Engineer: How does a nanobody grip a surface where leucines and a phenylalanine lie among long, charged side chains? That is the problem posed by this site on a phosphoesterase from Desulfatiglans.

The target sequence is: MKIGVIADTHLKRPDAFLRRAVEEYFDGADLILHAGDICTLEVLEAFGRRPFKAVAGNRDDRAVKARLPQRLLIEAEGLRIGLIHGWGAPWGIVGRLQGAFEGADAVVFGHTHRVLNQMENGVLYFNPGSFKGGWIAGGVRSLGILEVGDGIRGRIIRLGGG

The starting nanobody is: QVQLQESGGGLVQPGGSLRLSCAASGRTSSNDPMGWFRQAPGKGREFVASIQRVLPRTDYTDSVKGRFTISRDNAKNTMYLQMNNLKPEDTATYYCARSNLLGYLGSEKYYLHWGQGTQVTVSS

This is the structural model for those sequences.
């Protein structure tokens, strides 16, 4: 099972770059996960005909916060994936996320604008980085792929500097 | 636990109308998408329509566009399918279903919870 992972798009409307990235890197994905800071519901239209799940982040507009949950637990191939935007400083965020999802095999998050693909105590902590890029991300735009089967493996895809 | 119960099926003449209802109970969210599927005798289960609130979006299979209307009353936790100008080929068991995904949900694999079905028969 292939899952496209994206976070921190920070857009008011879907743009051509997002649409092309989705078509190029999420082709054949069974599911897309957006880990928040979208920032409008209209942006989610860039996923086209692909099924998706999304959570609200701290920078999202009122409509997003009203209609999307703050956290989700997804079952895929018998494994459990937590989805949450995250909070607080970039340091220590894995510690803050530990225990947020009982029985999770992976926790997918955003917020920090920093990529992470790290196994801790049998749980994969995965941040696709910032799609927008910008100063905090060092100008690097990125997204991710999860491969779900006997376990969960993550990959980060860098889209270029900004 | 989610339970879905269809109602409103029956026998109707060609050109007639029916309104199907799907009452949801248990742990549900008004933001969860819902859909209708149908299964004719001797055929597989096929997508009819879906509705979701997060992206205000309805989708229909081509053969029912302009004749069927999906709607939802979140206060009553009930989804509806208004079927107008019914044809013999609309004869089927109709199932409601609920998903926890967003986007285009035109495949039965995207749905987690299913009702038991209600029979719609359009007599020739």
């Amino acid at each position: 099972m292939k899952i496209g992972v994206i976070a921190d798009t920070h857009l008011k409307r879907p743009d051509a770059f997002l649409r092309r990235a989705v078509e190029e890197y999420f082709d054949g994905a069974d599911l897309i996960l957006h880990a928040g800071d979208i920032c409008t519901l209209e942006v989610l239209e860039a996923f086209g005909r692909r099924p998706f799940k999304a959570v609200a982040g701290n920078r999202d507009d009122r409509a997003v916060k009203a209609r999307l949950p703050q956290r989700l637990l997804i079952e895929a191939e018998g494994l459990r994936i937590g989805l949450i935007h995250g909070w607080g400083a970039p340091w220590g965020i894995v510690g803050r996320l530990q225990g947020a999802f009982e029985g999770a095999d992976a926790v997918v998050f955003g917020h920090t604008h920093r990529v992470l693909n790290q196994m801790e105590n049998g749980v994969l902590y995965f941040n696709p980085g910032s799609f927008k890029g910008g100063w905090i991300a060092g100008g690097v735009r990125s997204l991710g792929i999860l491969e779900v089967g006997d376990g969960i493996r993550g990959r980060i895809i860098r889209l270029g500097g900004g | 636990q989610v339970q879905l119960q269809e109602s409103g099926g029956g026998l109707v003449q060609p050109g007639g109308s029916l309104r199907l209802s799907c009452a949801a109970s248990g742990r549900t969210s008004s933001n969860d998408p819902m859909g209708w599927f149908r299964q004719a005798p001797g055929k597989g289960r096929e997508f009819v329509a879906s509705i979701q609130r997060v992206l205000p979006r309805t989708d229909y299979t081509d053969s029912v566009k302009g004749r069927f209307t999906i709607s939802r009353d979140n206060a009553k936790n009930t989804m509806y399918l208004q079927m107008n100008n019914l044809k013999p080929e609309d004869t089927a068991t109709y199932y409601c279903a609920r998903s926890n995904l967003l986007g285009y949900l035109g495949s039965e694999k995207y749905y987690l919870h299913w009702g038991q079905g209600t029979q719609v028969t359009v007599s020739s």

Analyst: It has to cover nonpolar surface while leaving the polar groups with partners or water. Every structure and binding effect here is a computed estimate, untested by experiment. Numbering runs sequentially along each chain, without an antibody scheme.

At the start, the binder's CDR2 lies against target L41, L44, F52, R67 and L68, and its N31, in CDR1, hydrogen bonds to the backbone of R67. CDR3 follows target residues R49 through K53, making a backbone hydrogen bond with F52.

Engineer: What happens with V to I at position 54 and L to K at position 55, both in CDR2?

Analyst: The pair is predicted to impair binding severely. Binder V54 rests on target R67 and L68, and L55 on L41, L44 and F52, but the variant has no reliable placement. Putting a charge into that greasy patch is a plausible cost, though the isoleucine may contribute.

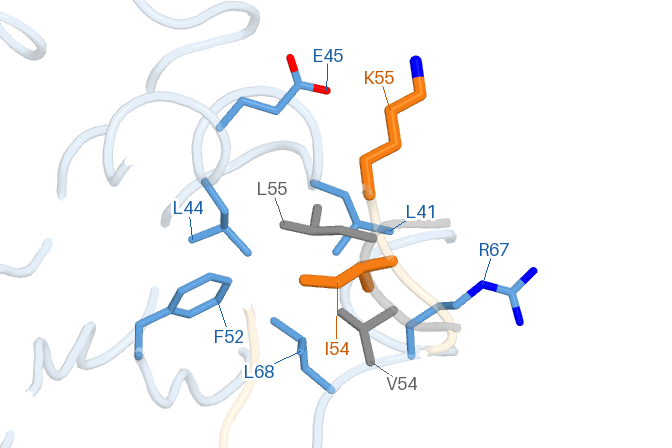
V to I at 54 and L to K at 55 near target L41, L44, F52, R67 and L68, with old side chains gray, new ones orange and target residues blue. Only one of the repeated predictions is pictured each time, with dashes for its possible hydrogen bonds; the text follows the consensus of the predictions, so the two can differ.

Engineer: And D to W at position 59, also in CDR2?

Analyst: That is expected to enhance affinity, and it becomes the running best. The aspartate has no lasting contact, whereas tryptophan lies against target R49, probably because a broad aromatic ring suits arginine's flat, charged end. Binder R53 also settles against target R67, while L55 trades its hydrophobic partners for E42 and E45.

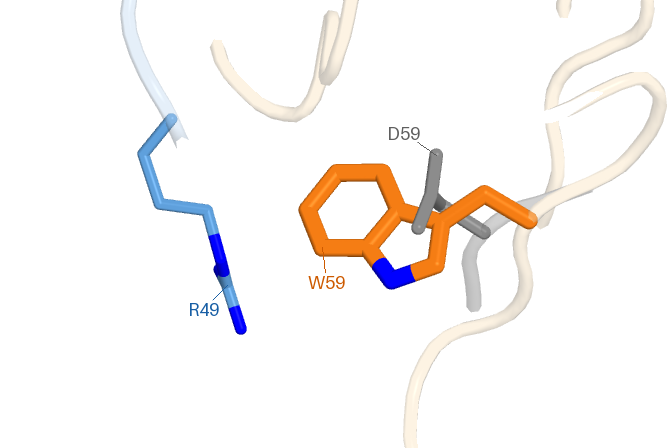
D to W at 59, with target R49.

Engineer: Keeping W59, what about R to N at position 57?

Analyst: The calculation disfavors it. Binder R57 sits near the like charge of target R67, and asparagine only grazes that residue. Removing a repulsion sounds helpful, so these contacts do not explain the loss. R57 stays.

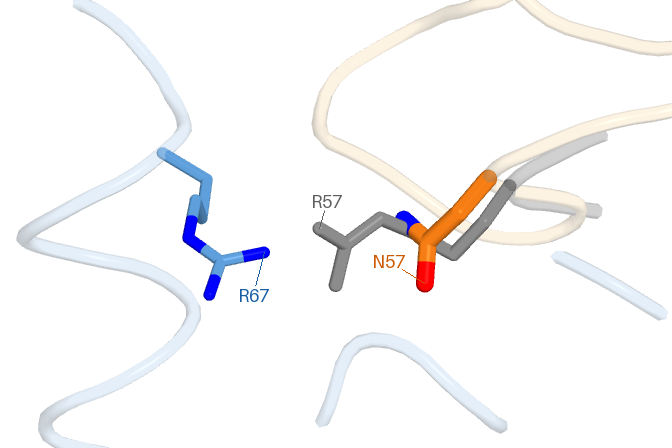
R to N at 57, with target R67.

Engineer: In CDR3, how does Y to N at position 104 fare?

Analyst: It is expected to reduce affinity sharply. The tyrosine lies against target G48 and R49 in a loop, and with asparagine the complex has no dependable arrangement, so there are no new contacts to interpret.

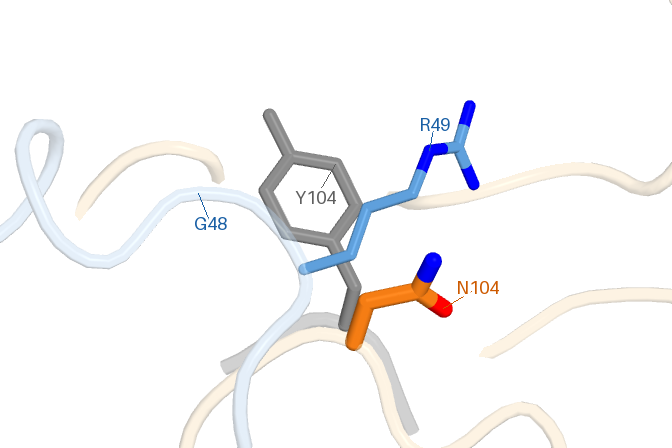
Y to N at 104, with target G48 and R49.

Engineer: What about L to E at position 101 with G to F at position 103?

Analyst: Together they are strongly disfavored by the calculation. Binder L101 covers target P51 and K53, and G103 just brushes F52. The variant cannot be placed with confidence. Either a charge replacing nonpolar packing or a ring crowding the loop could be responsible.

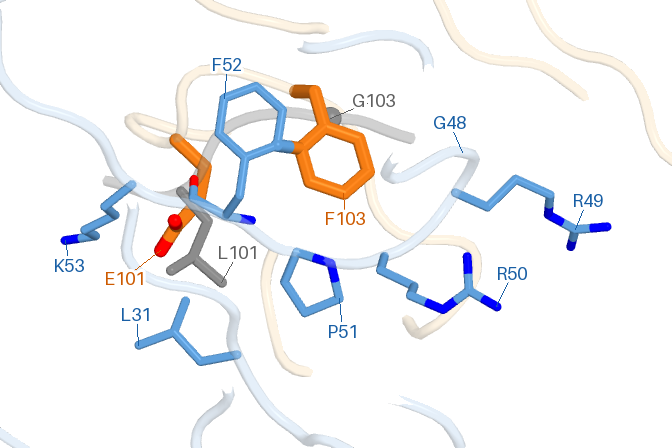
L to E at 101 and G to F at 103, with target L31 and residues G48 through K53.

Engineer: And Y to S at position 104?

Analyst: Predicted binding is essentially unchanged, so the running best keeps tyrosine. Serine retains target R49 but loses G48, while binder V54, L55 and L105 pick up target L44, L41 and P51, respectively. Those gains may compensate. The ring appears dispensable in this setting, and lost bulk alone cannot explain the asparagine result.

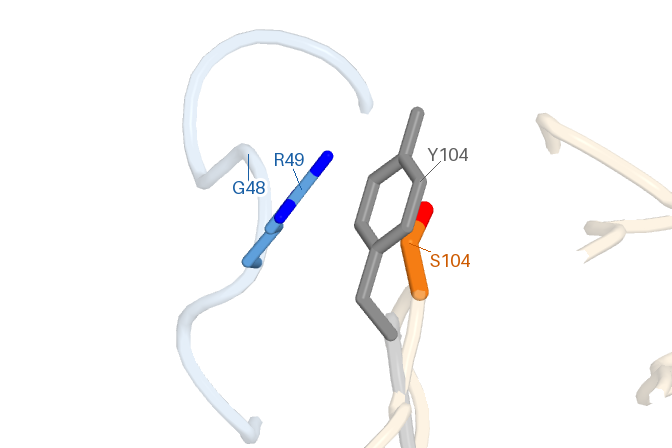
Y to S at 104, with target G48 and R49.

Engineer: Further along CDR3, what does S to K at position 107 do?

Analyst: It is predicted to improve binding, and K107 joins W59 in the running best. Neither serine nor lysine makes a persistent contact with the target. An effect on loop shape or overall charge is possible, but the contacts offer no explanation.

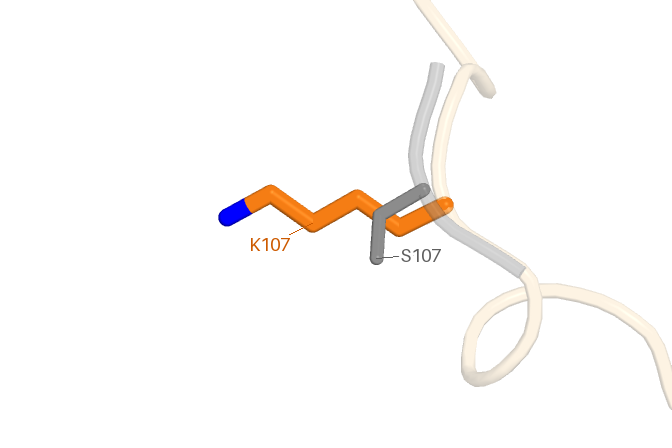
S to K at 107, with no target residue near enough to draw.

Engineer: How about N to F at position 100?

Analyst: A large loss of affinity is expected. Binder N100 lies against target K53 and shares a hydrogen bond with it involving the backbone. With phenylalanine, no trustworthy pose emerges. I infer that a bulky ring disturbs this close polar fit.

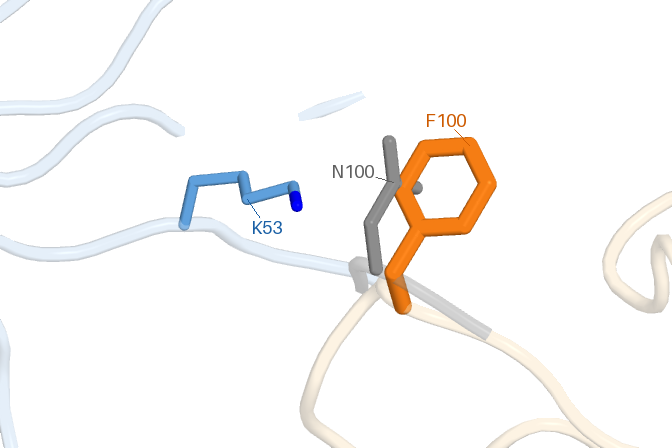
N to F at 100, with target K53.

Engineer: Suppose we combine W to F at position 59 with L to M at position 102?

Analyst: That design is predicted to impair binding markedly. Methionine keeps leucine's backbone hydrogen bond and packing with target F52, and adds K53 and L68. But the smaller ring at 59 hardly reaches target R49, and binder Y104 loses G48. Weaker coverage of R49 may outweigh the additions, although the two substitutions cannot be separated.

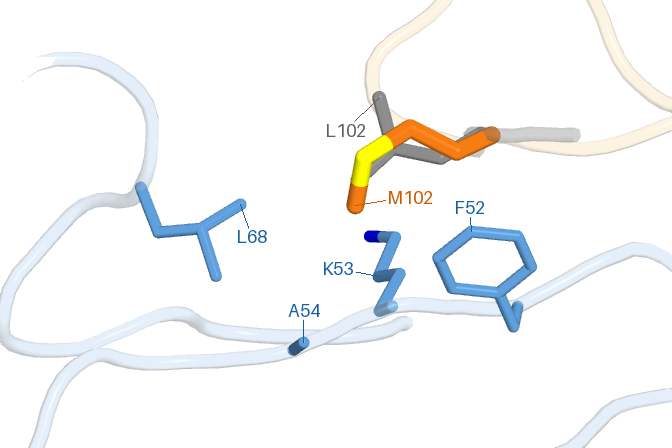
L to M at 102, with target F52, K53, A54 and L68.

Engineer: What about L to W at position 102 with Y to E at position 110?

Analyst: The calculation favors this pair, and both substitutions enter the running best. Tryptophan preserves the backbone bond to target F52 and extends the packing from F52 alone to K53, A54, L68, P69 and L72. Glutamate at 110 rests on target P51, as tyrosine does. Binder V54 exchanges target L41 for F52 and L68, N31 regains its bond to the R67 backbone, and R57 leaves that arginine's vicinity.

Filling a broad, mostly nonpolar patch with the indole ring is an appealing explanation, but the credit belongs to the pair.

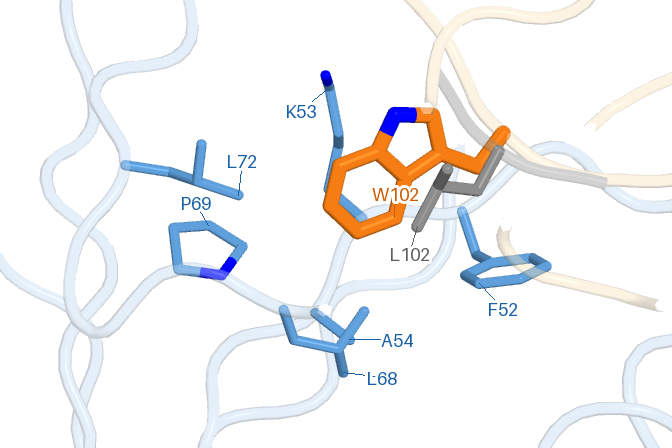
L to W at 102, with target F52, K53, A54, L68, P69 and L72.

Engineer: On that background, what does G to V at position 103 do?

Analyst: It is expected to reduce affinity drastically. Glycine makes only glancing contact with target F52, yet valine leaves the binder without a credible pose. This single substitution suggests that the loop needs either glycine's small size or the backbone angles it allows.

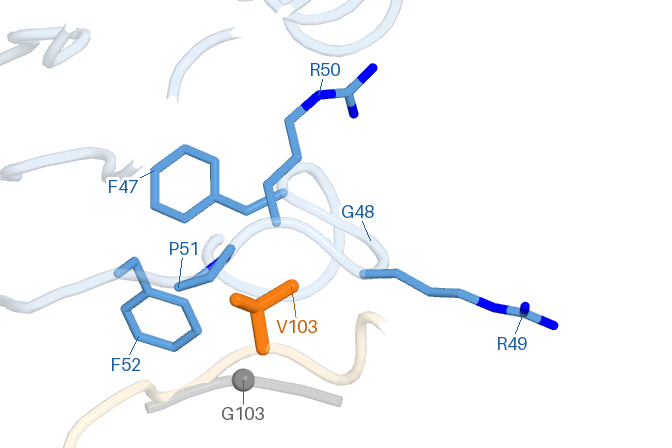
G to V at 103, with the variant overlaid on the earlier design's pose near target F47 through F52.

Engineer: And R to G at position 53, in CDR2, with L to I at position 105, in CDR3?

Analyst: The combination is heavily disfavored by the calculation. Glycine keeps the backbone hydrogen bond to target R67 but gives up arginine's packing against it. Isoleucine touches target P51 just as leucine does. Meanwhile, binder Y104, which in the running best packs and hydrogen bonds with target E45, shifts to R49. Either loss could matter, and neither substitution is isolated.

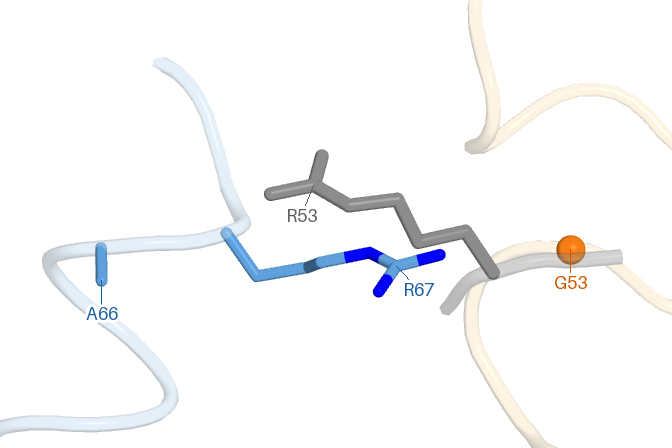
R to G at 53, with target A66 and R67.

Engineer: What comes of P to H at position 56?

Analyst: It is predicted to impair binding. Proline barely meets target E45, while histidine packs against R67 and hydrogen bonds to it. However, binder L55 loses its contact with E45. Proline's rigidity may position CDR2 in a way that is worth more than the added bond.

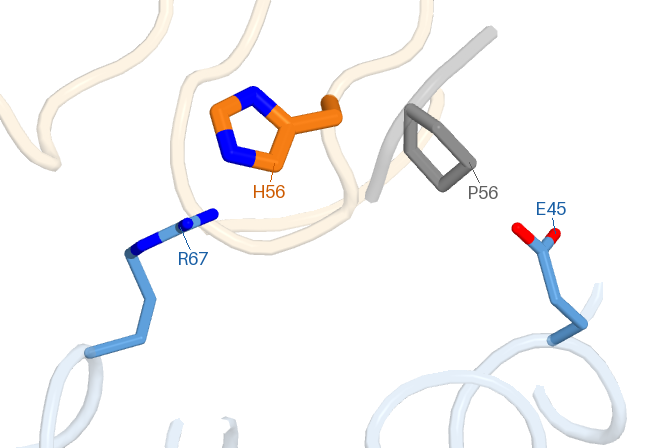
P to H at 56, with target E45 and R67.

Engineer: How does R to K at position 53 compare with the running best?

Analyst: Affinity is expected to fall steeply. Lysine retains the positive charge and the backbone bond to target R67, but, like glycine, loses the packing. Arginines can stack their flat guanidinium groups despite their like charges, which could explain why neither replacement serves.

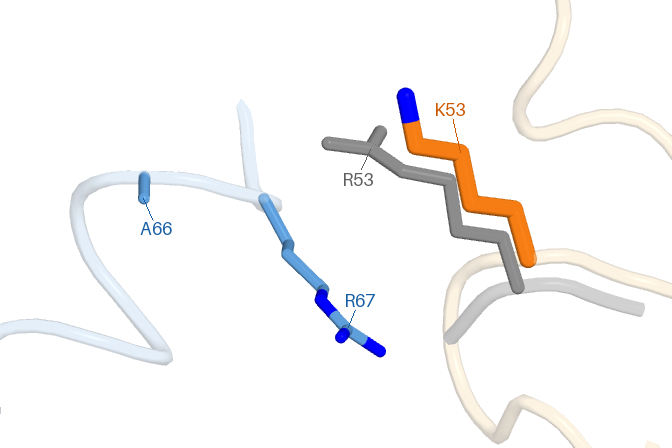
R to K at 53, with target A66 and R67.

Engineer: And E to R at position 110?

Analyst: The calculation strongly disfavors it. Glutamate lies on target P51, and with arginine the binder's placement becomes uncertain. Target R49, R50 and K53 make this stretch positive, so repulsion is a reasonable inference. Both tyrosine and glutamate allow a pose, so a negative charge need not be essential.

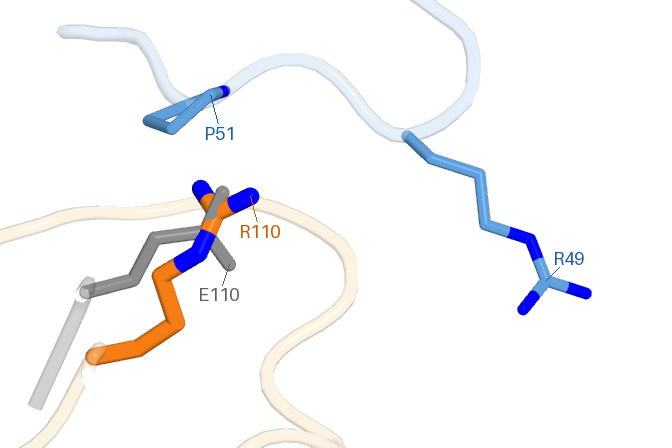
E to R at 110, with target R49 and P51.

Engineer: What about R to I at position 57 with G to D at position 103?

Analyst: This design is predicted to impair binding greatly, and it yields no convincing complex. In the running best, binder R57 forms a salt bridge with target E45, which isoleucine cannot make. Aspartate also replaces the glycine beside target F52, where valine alone is already disfavored. Either substitution might suffice.

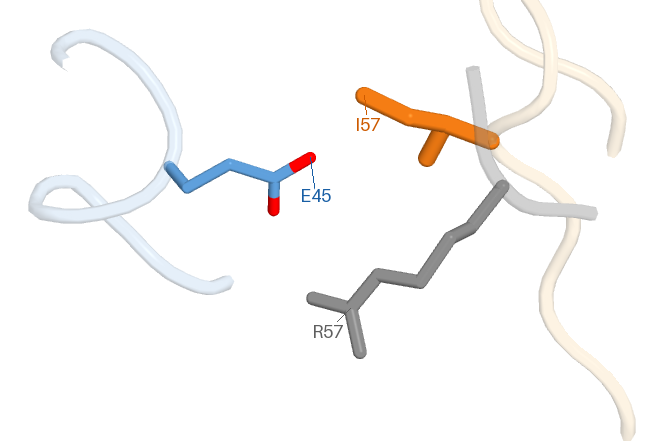
R to I at 57, with the variant overlaid on the earlier design's pose near target E45.

Engineer: What does Y to K at position 104 do?

Analyst: It is expected to reduce affinity substantially. Tyrosine's hydrogen bond and packing with target E45 disappear, and lysine lies against R49 instead of pairing with the glutamate. Binder L55 slips from target L44 and E45 to L41, and R57 approaches R67 again. Added positive charge beside R49 may unsettle the interface. The tolerated serine belongs to an earlier background, where tyrosine has different partners.

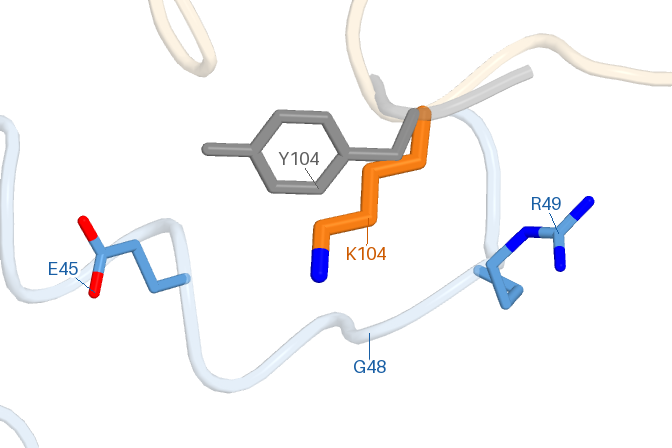
Y to K at 104, with target E45, G48 and R49.

Engineer: And W to Q at position 59?

Analyst: A major loss of binding is predicted. Tryptophan covers target R49, whereas glutamine finds no stable partner. Binder N31 and R53 also lose their hydrogen bonds to target R67. Together with the aspartate and phenylalanine designs, this suggests that the large ring helps hold the wider interface in place.

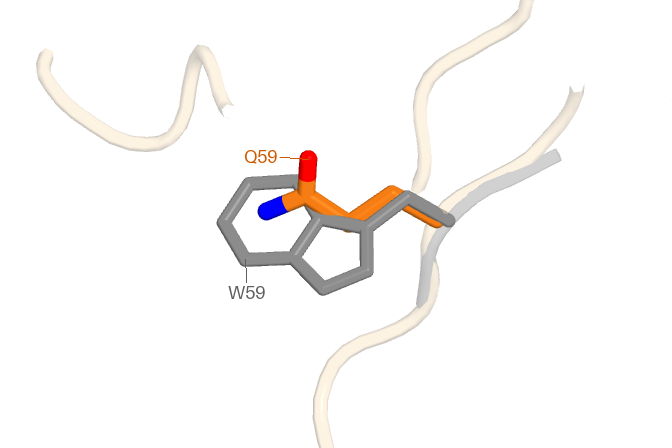
W to Q at 59, with the old binder overlaid on the new pose and no target residue close enough to draw.

Engineer: Which design is best overall?

Analyst: The one carrying W59, W102, K107 and E110. It is expected to have much higher affinity than the starting nanobody, and its modeled interface is confident.

Its sequence is: QVQLQESGGGLVQPGGSLRLSCAASGRTSSNDPMGWFRQAPGKGREFVASIQRVLPRTWYTDSVKGRFTISRDNAKNTMYLQMNNLKPEDTATYYCARSNLWGYLGKEKEYLHWGQGTQVTVSS

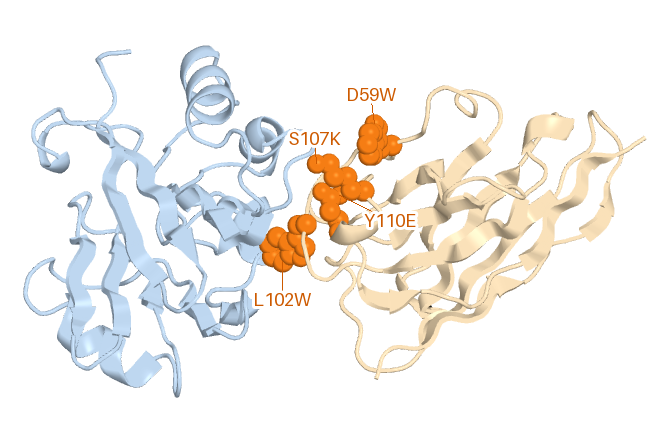
The final complex, with the target pale blue, the binder pale orange and side chains that differ from the start as orange spheres.

Engineer: So what does this target want from a binder?

Analyst: The predictions favor a large aromatic at binder position 59 against target R49, and arginine at 53 against R67. They favor W102 paired with E110, with the tryptophan bonded to the F52 backbone and spread toward L68, P69 and L72. K107 is favored for reasons that remain unclear.

Around these, the preferred design keeps nonpolar V54, L55 and L101 on the target's hydrophobic surface, compact N100 beside K53, and R57 and Y104 paired with E45. Glycine at 103 and proline at 56 appear to matter for shape. The calculations argue against bulk at 100 or 103, smaller side chains at 53 or 59, asparagine at 57 or 104, and positive charge at 104 or 110.